Scientist: The target is a PaaI family thioesterase from Hyphomonadaceae: MTTSDQIQTLPSLTVETDSRASFTSDALDAGALCALSIRAMQAAAAALSGPASAQLVSISHDVTGKPFEGGSAAIDSRTDRQTRTLIFMGAELSSAAGLHIRSTAIFRLDAA

The starting minibinder is: SARYYYRRLLRLIAEIKANAPEETVRFFLRLFRKVEPIYERGLEDDEFMASAFQELIEYAEEILEEAEEN

Co-folded model of the target and the binder:
């Protein structure tokens, strides 16, 4: 018998463009969806930062409450603003069932 | 210091609220309100926060310049 209070095993993300990642999975809870949103935003921020590192320093999630019961989903990110030291980013995770998570983040940029 | 630039930024925010289009102000404030708690809670070092506030000051000054030209 196996029981766990832990976060679910996360599917691999496919990075489709600089602003879009996707995955296919069985049902996932909101915590797992938030984690995937962070991963997608981190990948987008890394693409923007080039040789500089992009460190997450602020994250907010709005959870719509719509369950993800399995299938395919995508995370679409947008860069609200990029400066020498910051990236302000938003992202939305959705599936055929609709929007599941809306997120905003700030990444700190440090030179390589 | 970050405190110096933070206080200067607050004065510029008052100016953009008075002079810039409402939607521009709303967007700027959304960014500022994400950064402000990082500073207030001491989550990042002073040098980084000073740089971040300097960059937001530059953005606010661009907003004001555009508003004055129109």
């Amino acid at each position: 018998m196996t029981t766990s209070d832990q976060i679910q095993t996360l599917p691999s993300l496919t990075v489709e463009t600089d602003s879009r990642a996707s995955f296919t999975s069985d049902a996932l809870d909101a915590g797992a969806l938030c984690a995937l949103s962070i991963r997608a935003m981190q990948a987008a921020a890394a693409a923007l930062s080039g040789p500089a590192s992009a460190q997450l320093v602020s994250i907010s999630h709005d959870v719509t409450g719509k369950p993800f019961e399995g299938g395919s989903a995508a995370i679409d990110s947008r860069t609200d603003r990029q400066t020498r030291t910051l990236i302000f980013m938003g992202a939305e995770l959705s599936s055929a069932a609709g929007l599941h998570i809306r997120s905003t983040a700030i990444f700190r940029l440090d030179a390589a | 210091s970050a405190r110096y630039y933070y206080r200067r930024l607050l004065r510029l925010i008052a100016e953009i609220k008075a002079n810039a289009p409402e939607e521009t102000v709303r967007f700027f404030l959304r960014l500022f309100r994400k950064v402000e708690p990082i500073y207030e809670r001491g989550l990042e070092d002073d040098e980084f926060m000073a740089s971040a506030f300097q960059e937001l000051i530059e953005y606010a000054e661009e907003i004001l310049e555009e508003a004055e030209e129109n």

All structures and outcomes here come from computation, not experiment.

The first trial makes the binder replacement E62D in helix 3, where E62 forms a salt bridge with target R81. Does it favour or disfavour binding?

Colleague: It disfavours predicted binding. D62 makes no lasting contact, probably because aspartate is too short to reach, and binder F48 loses target T85. The starting design remains the reference, the best so far, on which each trial builds.

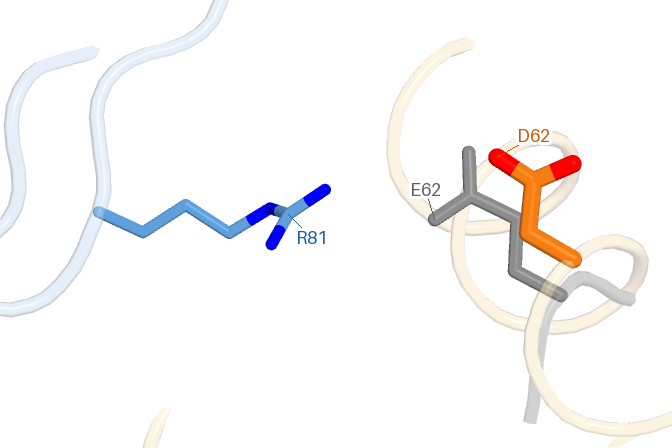
E62D beside target R81, with the old side chain gray, the new one orange and target residues blue. Each close-up shows one of several predicted models, with close polar atoms joined by dashes; a bond that most other predictions lack is treated as absent in the text.

Scientist: E44Q changes a loop residue that has a salt bridge with target R108. True or false: the variant and the reference bind about equally?

Colleague: False; the variant is predicted to bind better and becomes the reference. Q44 hydrogen-bonds to R108 and rests against target V57. A neutral amide may suit a spot between a charge and a hydrophobic side chain.

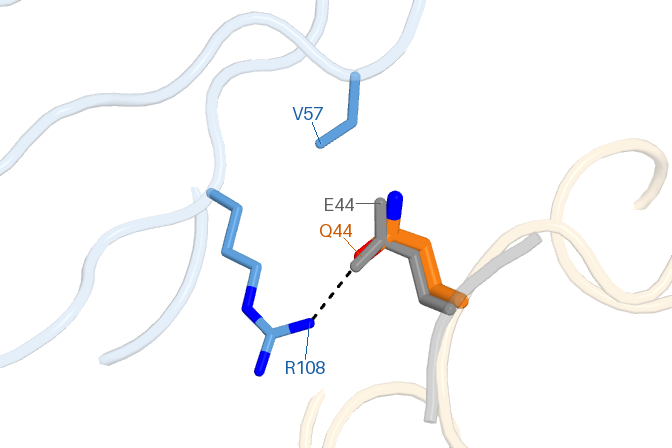
E44Q with target V57 and R108.

Scientist: In helix 3, Y59 lies against target R81. Is binding worse or better with Y59W?

Colleague: Better, by prediction, so W59 is carried forward. It still lies against R81, perhaps offering the arginine a broader aromatic face. Binder L31 gains contact with target D80, while binder E62 loses its salt bridge to R81.

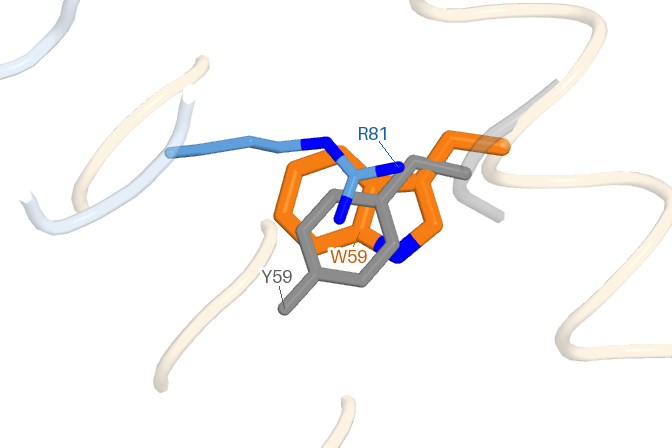
Y59W with target R81.

Scientist: In helix 2, F27 touches target D80. Is the F27K variant a stronger or weaker binder than the reference?

Colleague: Weaker, as modelled. Despite their opposite charges, K27 does not settle against D80, and binder R30 loses its salt bridge there. The flexible lysine probably cannot replace the ring's packing.

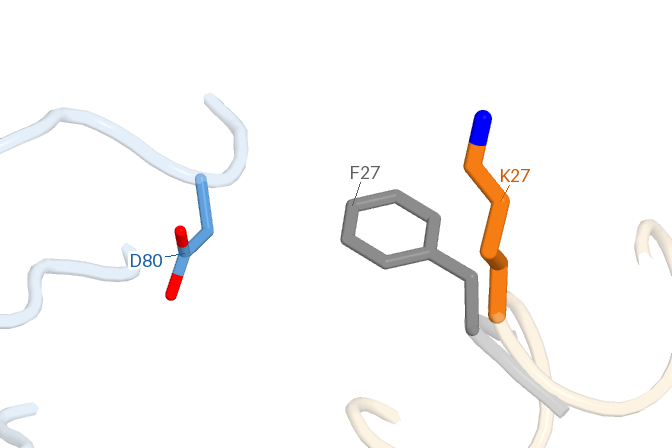
F27K with target D80.

Scientist: L31, in helix 2, sits against target D80, R81 and F88. Does L31F favour or disfavour binding?

Colleague: It disfavours computed binding. F31 keeps those partners, but binder F27 loses D80 and binder F48 loses target T85. The larger ring may nudge other contacts apart.

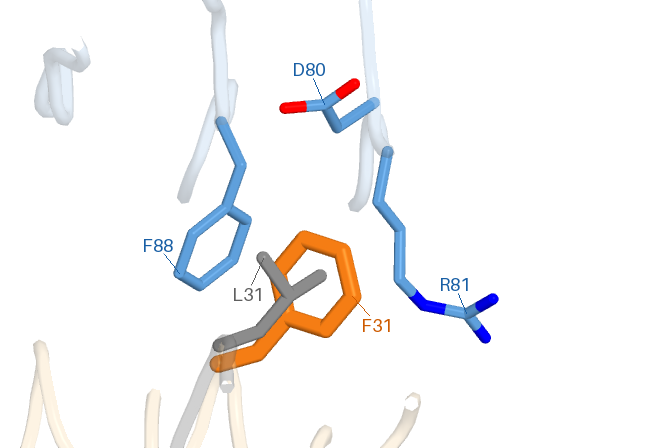
L31F with target D80, R81 and F88.

Scientist: F48, in helix 3, nestles against target T85, L86 and R108. Would it be true to say the F48R variant binds about as well as the reference?

Colleague: No, it is predicted to bind far worse. Its placement on the target is too uncertain to read contacts from. Plausibly, arginine both removes hydrophobic packing and repels R108.

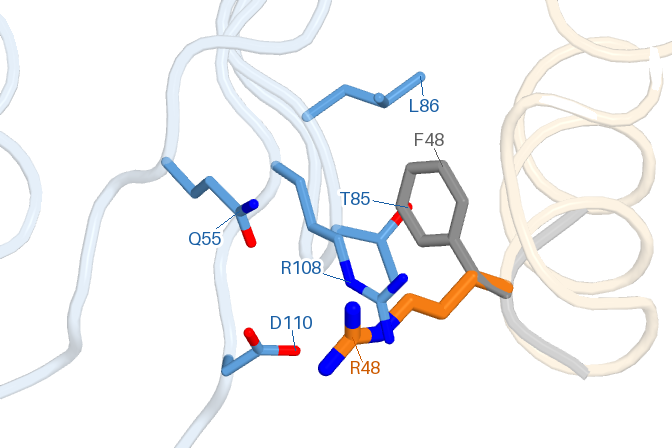
F48R laid onto the reference's pose, with target Q55, T85, L86, R108 and D110.

Scientist: I38, in helix 2, only grazes target V57, S58 and I106. Is binding worse or better with I38T?

Colleague: Worse, in the prediction. T38 still brushes V57 and S58 but not I106, and binder V35 shifts from target F88 to I106. Even light hydrophobic cover seems useful over these strands.

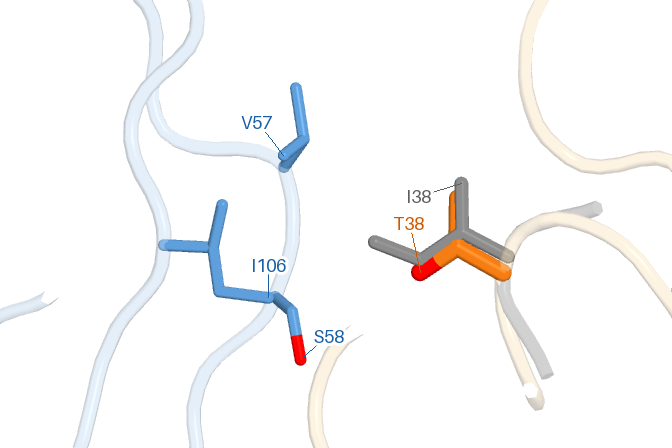
I38T with target V57, S58 and I106.

Scientist: F48Q replaces the ring that meets target T85, L86 and R108. Is this variant a stronger or weaker binder?

Colleague: Much weaker, by prediction, and again without a reliable bound arrangement. Glutamine is neutral, so losing the ring is a likelier common cause for both F48 results than charge repulsion.

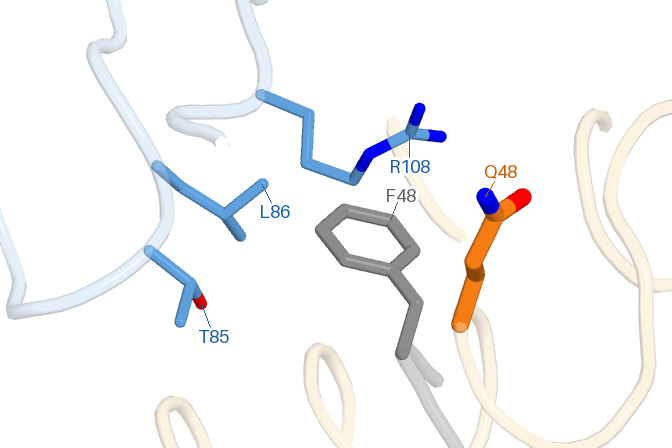
F48Q with target T85, L86 and R108.

Scientist: E55, in helix 3, lies along the target loop of T83, R84 and T85. It hydrogen-bonds to both threonines and to the backbone of R84 and T85, and forms a salt bridge with R84. Does E55K favour or disfavour binding?

Colleague: It strongly disfavours predicted binding. K55 merely touches T83, with the hydrogen bonds and salt bridge gone. The loop apparently wants a negative hydrogen-bond acceptor, and lysine is a positive donor.

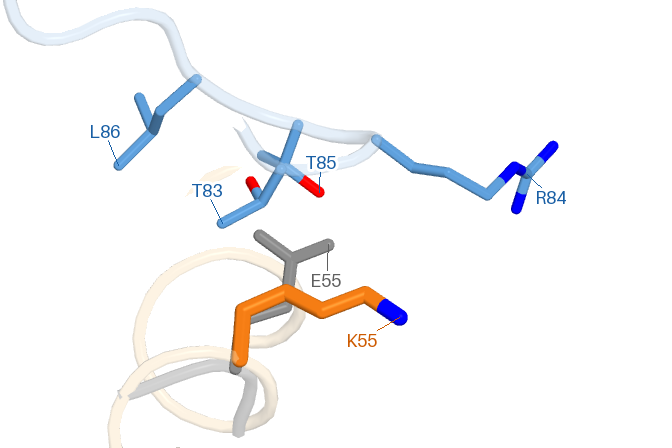
E55K with target T83, R84, T85 and L86.

Scientist: E55H replaces that same loop-binding glutamate. True or false: it binds about as well as the reference?

Colleague: False; modelled binding is far worse. H55 rests on target T83 and R84 without any of the polar bonds. Histidine is mostly neutral, which suggests that the carboxylate itself is needed.

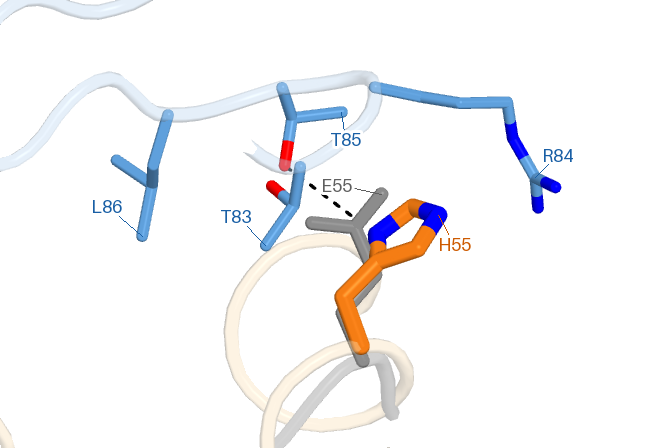
E55H with target T83, R84, T85 and L86.

Scientist: This trial combines V35L and R41N in helix 2. V35 touches target F88, while R41 has no lasting target contact. Is binding worse or better?

Colleague: Better, as computed, and both replacements join the reference. L35 reaches target L86, F88 and I106, while N41 stays uninvolved. Binder K34 gains a hydrogen bond to target S58 and packing against S58 and A105. Leucine may fill the hydrophobic patch more fully, but neither replacement is tested alone, so the credit cannot be assigned.

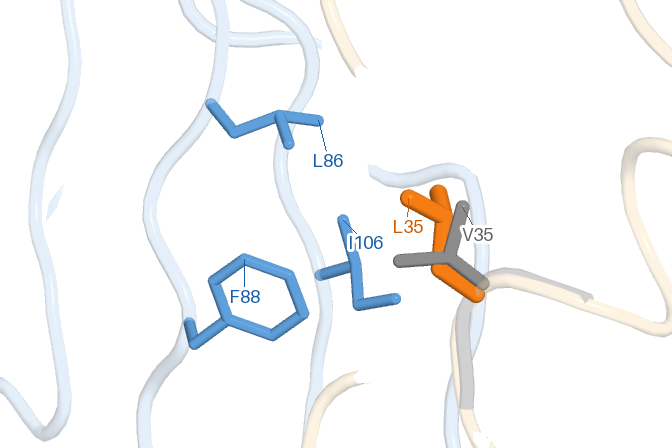
V35L with target L86, F88 and I106.

Scientist: Back in the binder's loop, Q44 touches target V57 and hydrogen-bonds to R108. Is the Q44R variant stronger or weaker than the reference?

Colleague: It is expected to be far weaker. R44 keeps V57 but loses the hydrogen bond, and binder D45 loses its salt bridge to R108, suggesting that the arginines repel. Binder L35 and I38 also lose target L86 and V57, respectively. New salt bridges from binder E58 and E62 to target R84 and R81 do not compensate.

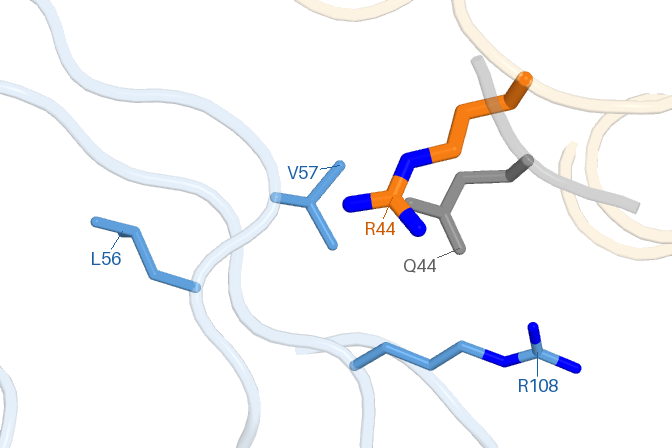
Q44R with target L56, V57 and R108.

Scientist: L31F is tried on the current reference, where L31 touches target D80 and F88. Does it favour or disfavour binding here?

Colleague: It heavily disfavours predicted binding. F31 adds target R81, but binder F27, K34 and I38 lose packing against target D80, S58 and V57, respectively. Again, the extra bulk seems to displace its neighbours.

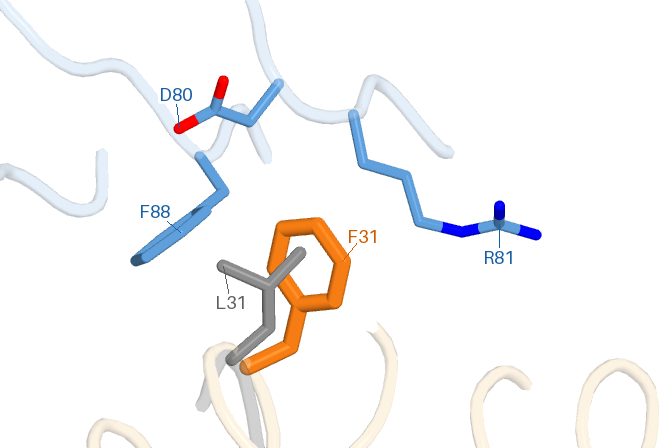
L31F with target D80, R81 and F88.

Scientist: K34, in helix 2, hydrogen-bonds to target S58, S60 and T104 and lies against S58, T104, A105 and I106. Is it true that K34L leaves binding about equal?

Colleague: No, computed binding is worse. L34 keeps only the packing against T104 and I106. Its side chain cannot bond to the hydroxyls on these strands, which probably explains the loss.

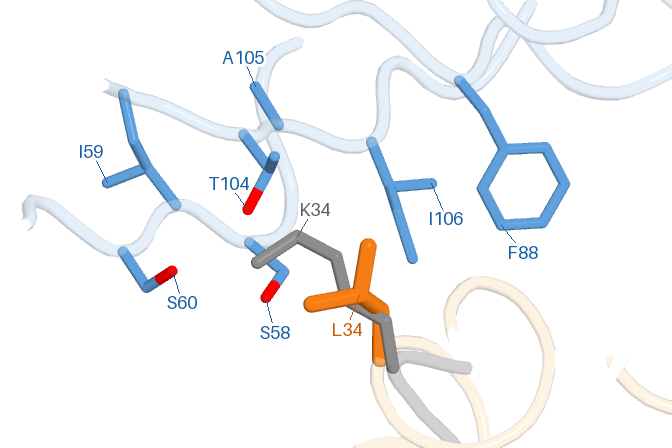
K34L with target S58, S60, T104, A105 and I106 among the residues drawn.

Scientist: E40, in helix 2, makes no persistent contact with the target. Is binding worse or better with E40L?

Colleague: Neither; predicted binding is about unchanged, and the reference keeps E40. L40 also finds no partner, which likely explains the tolerance, though binder K34 loses its packing against target S58.

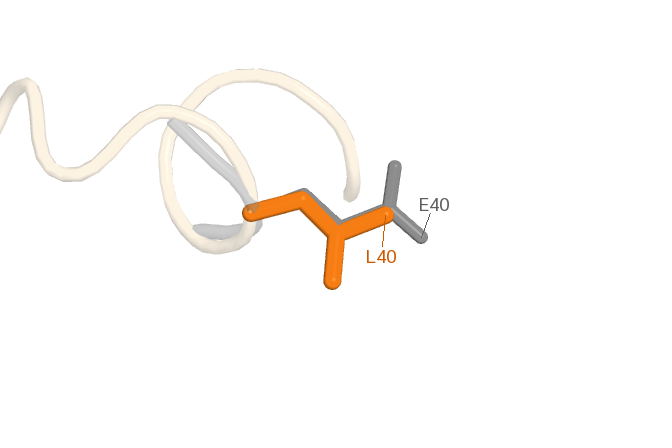
E40L, with no target residue close enough to be drawn.

Scientist: Now L31F comes with E58D. L31 touches target D80 and F88, and E58, in helix 3, has no stable target partner. Is the variant stronger or weaker?

Colleague: Far weaker, as modelled. F31 adds target R81, and D58 stays unengaged. Binder F27 loses D80, and binder K34 no longer packs against target S58 and A105. L31F alone causes a large drop on this reference, so it probably suffices to explain this one.

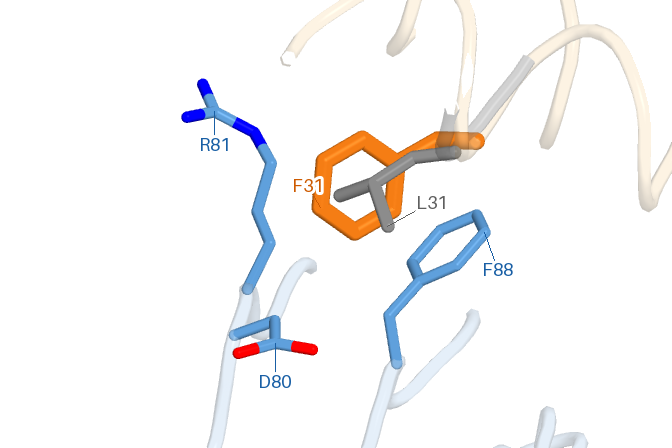
L31F with target D80, R81 and F88.

Scientist: L56, in helix 3, leans on target F88. Does L56A favour or disfavour binding?

Colleague: It disfavours predicted binding. A56 loses that contact, binder L31 shifts from target D80 to R81, and binder K34 lets go of target S58, although binder E58 gains a salt bridge with target R84. Alanine likely leaves a gap beside F88.

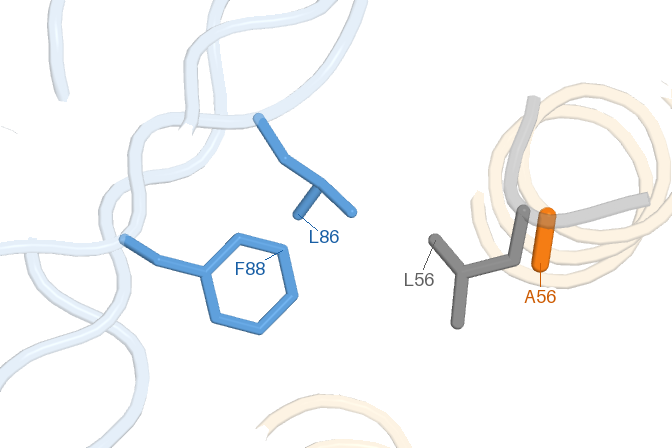
L56A with target L86 and F88.

Scientist: F48W changes the ring lying against target T85, L86 and R108. True or false: the variant and the reference bind about equally?

Colleague: False; it is predicted to bind worse. W48 keeps R108 and hydrogen-bonds to the backbone of T85, but stops packing against T85 and L86. Helix 2 contacts also shift, with binder K34 losing target S58. An aromatic ring seems to preserve docking, with phenylalanine the closer fit.

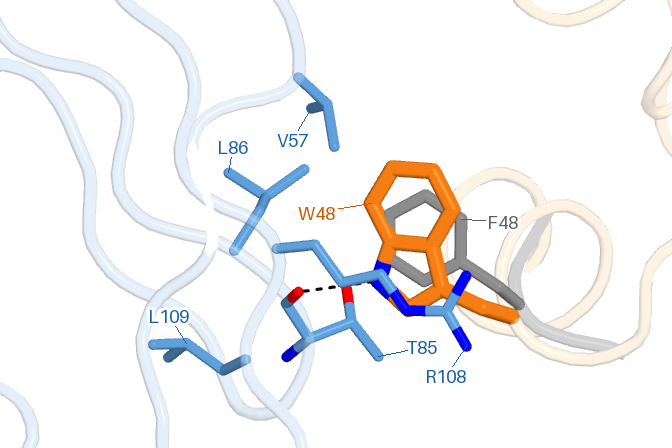
F48W with target V57, T85, L86, R108 and L109.

Scientist: K34R replaces the lysine that bonds to target S58, S60 and T104 and lies across their strands. Is binding worse or better?

Colleague: Neither; it is computed to be about the same, so K34 stays. R34 hydrogen-bonds to S58 and T104 but lacks the S60 bond and the lysine's packing, while other contacts are gained and lost. Compared with leucine, this suggests that donating hydrogen bonds is what matters here.

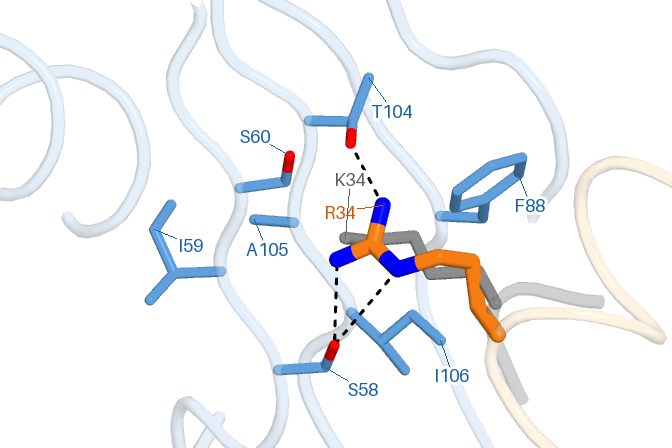
K34R with target S58, S60, T104, A105 and I106 among the residues drawn.

Scientist: Which design is best overall?

Colleague: The one carrying V35L, R41N, E44Q and Y59W. It has a confidently modelled interface and is predicted to bind far better than the start: SARYYYRRLLRLIAEIKANAPEETVRFFLRLFRKLEPIYENGLQDDEFMASAFQELIEWAEEILEEAEEN

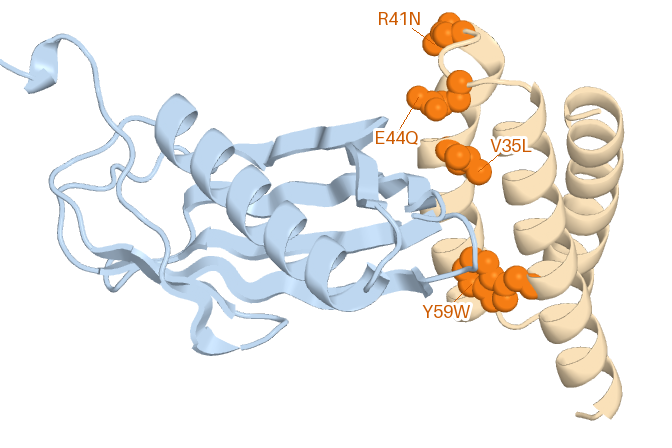
The whole final complex, with the target pale blue, the binder pale orange and side chains that differ from the start as orange spheres.

Scientist: What does this target want from a binder?

Colleague: The predictions favour hydrophobic cover over target V57, L86, F88 and I106, supplied by binder L31, L35, I38, F48, A52 and L56. Size matters: leucine beats phenylalanine at 31 and alanine at 56, and phenylalanine beats tryptophan at 48. Aromatic F27 and W59 suit target D80 and R81, respectively.

Around that patch, they favour glutamate at binder position 55 for the target's T83 to T85 loop, lysine or arginine at 34 for the strand hydroxyls, and binder Q44 beside D45 for target R108. The largest predicted losses, and so the changes most worth avoiding, come from removing the ring at 48, removing the carboxylate at 55, putting arginine at 44 and crowding position 31.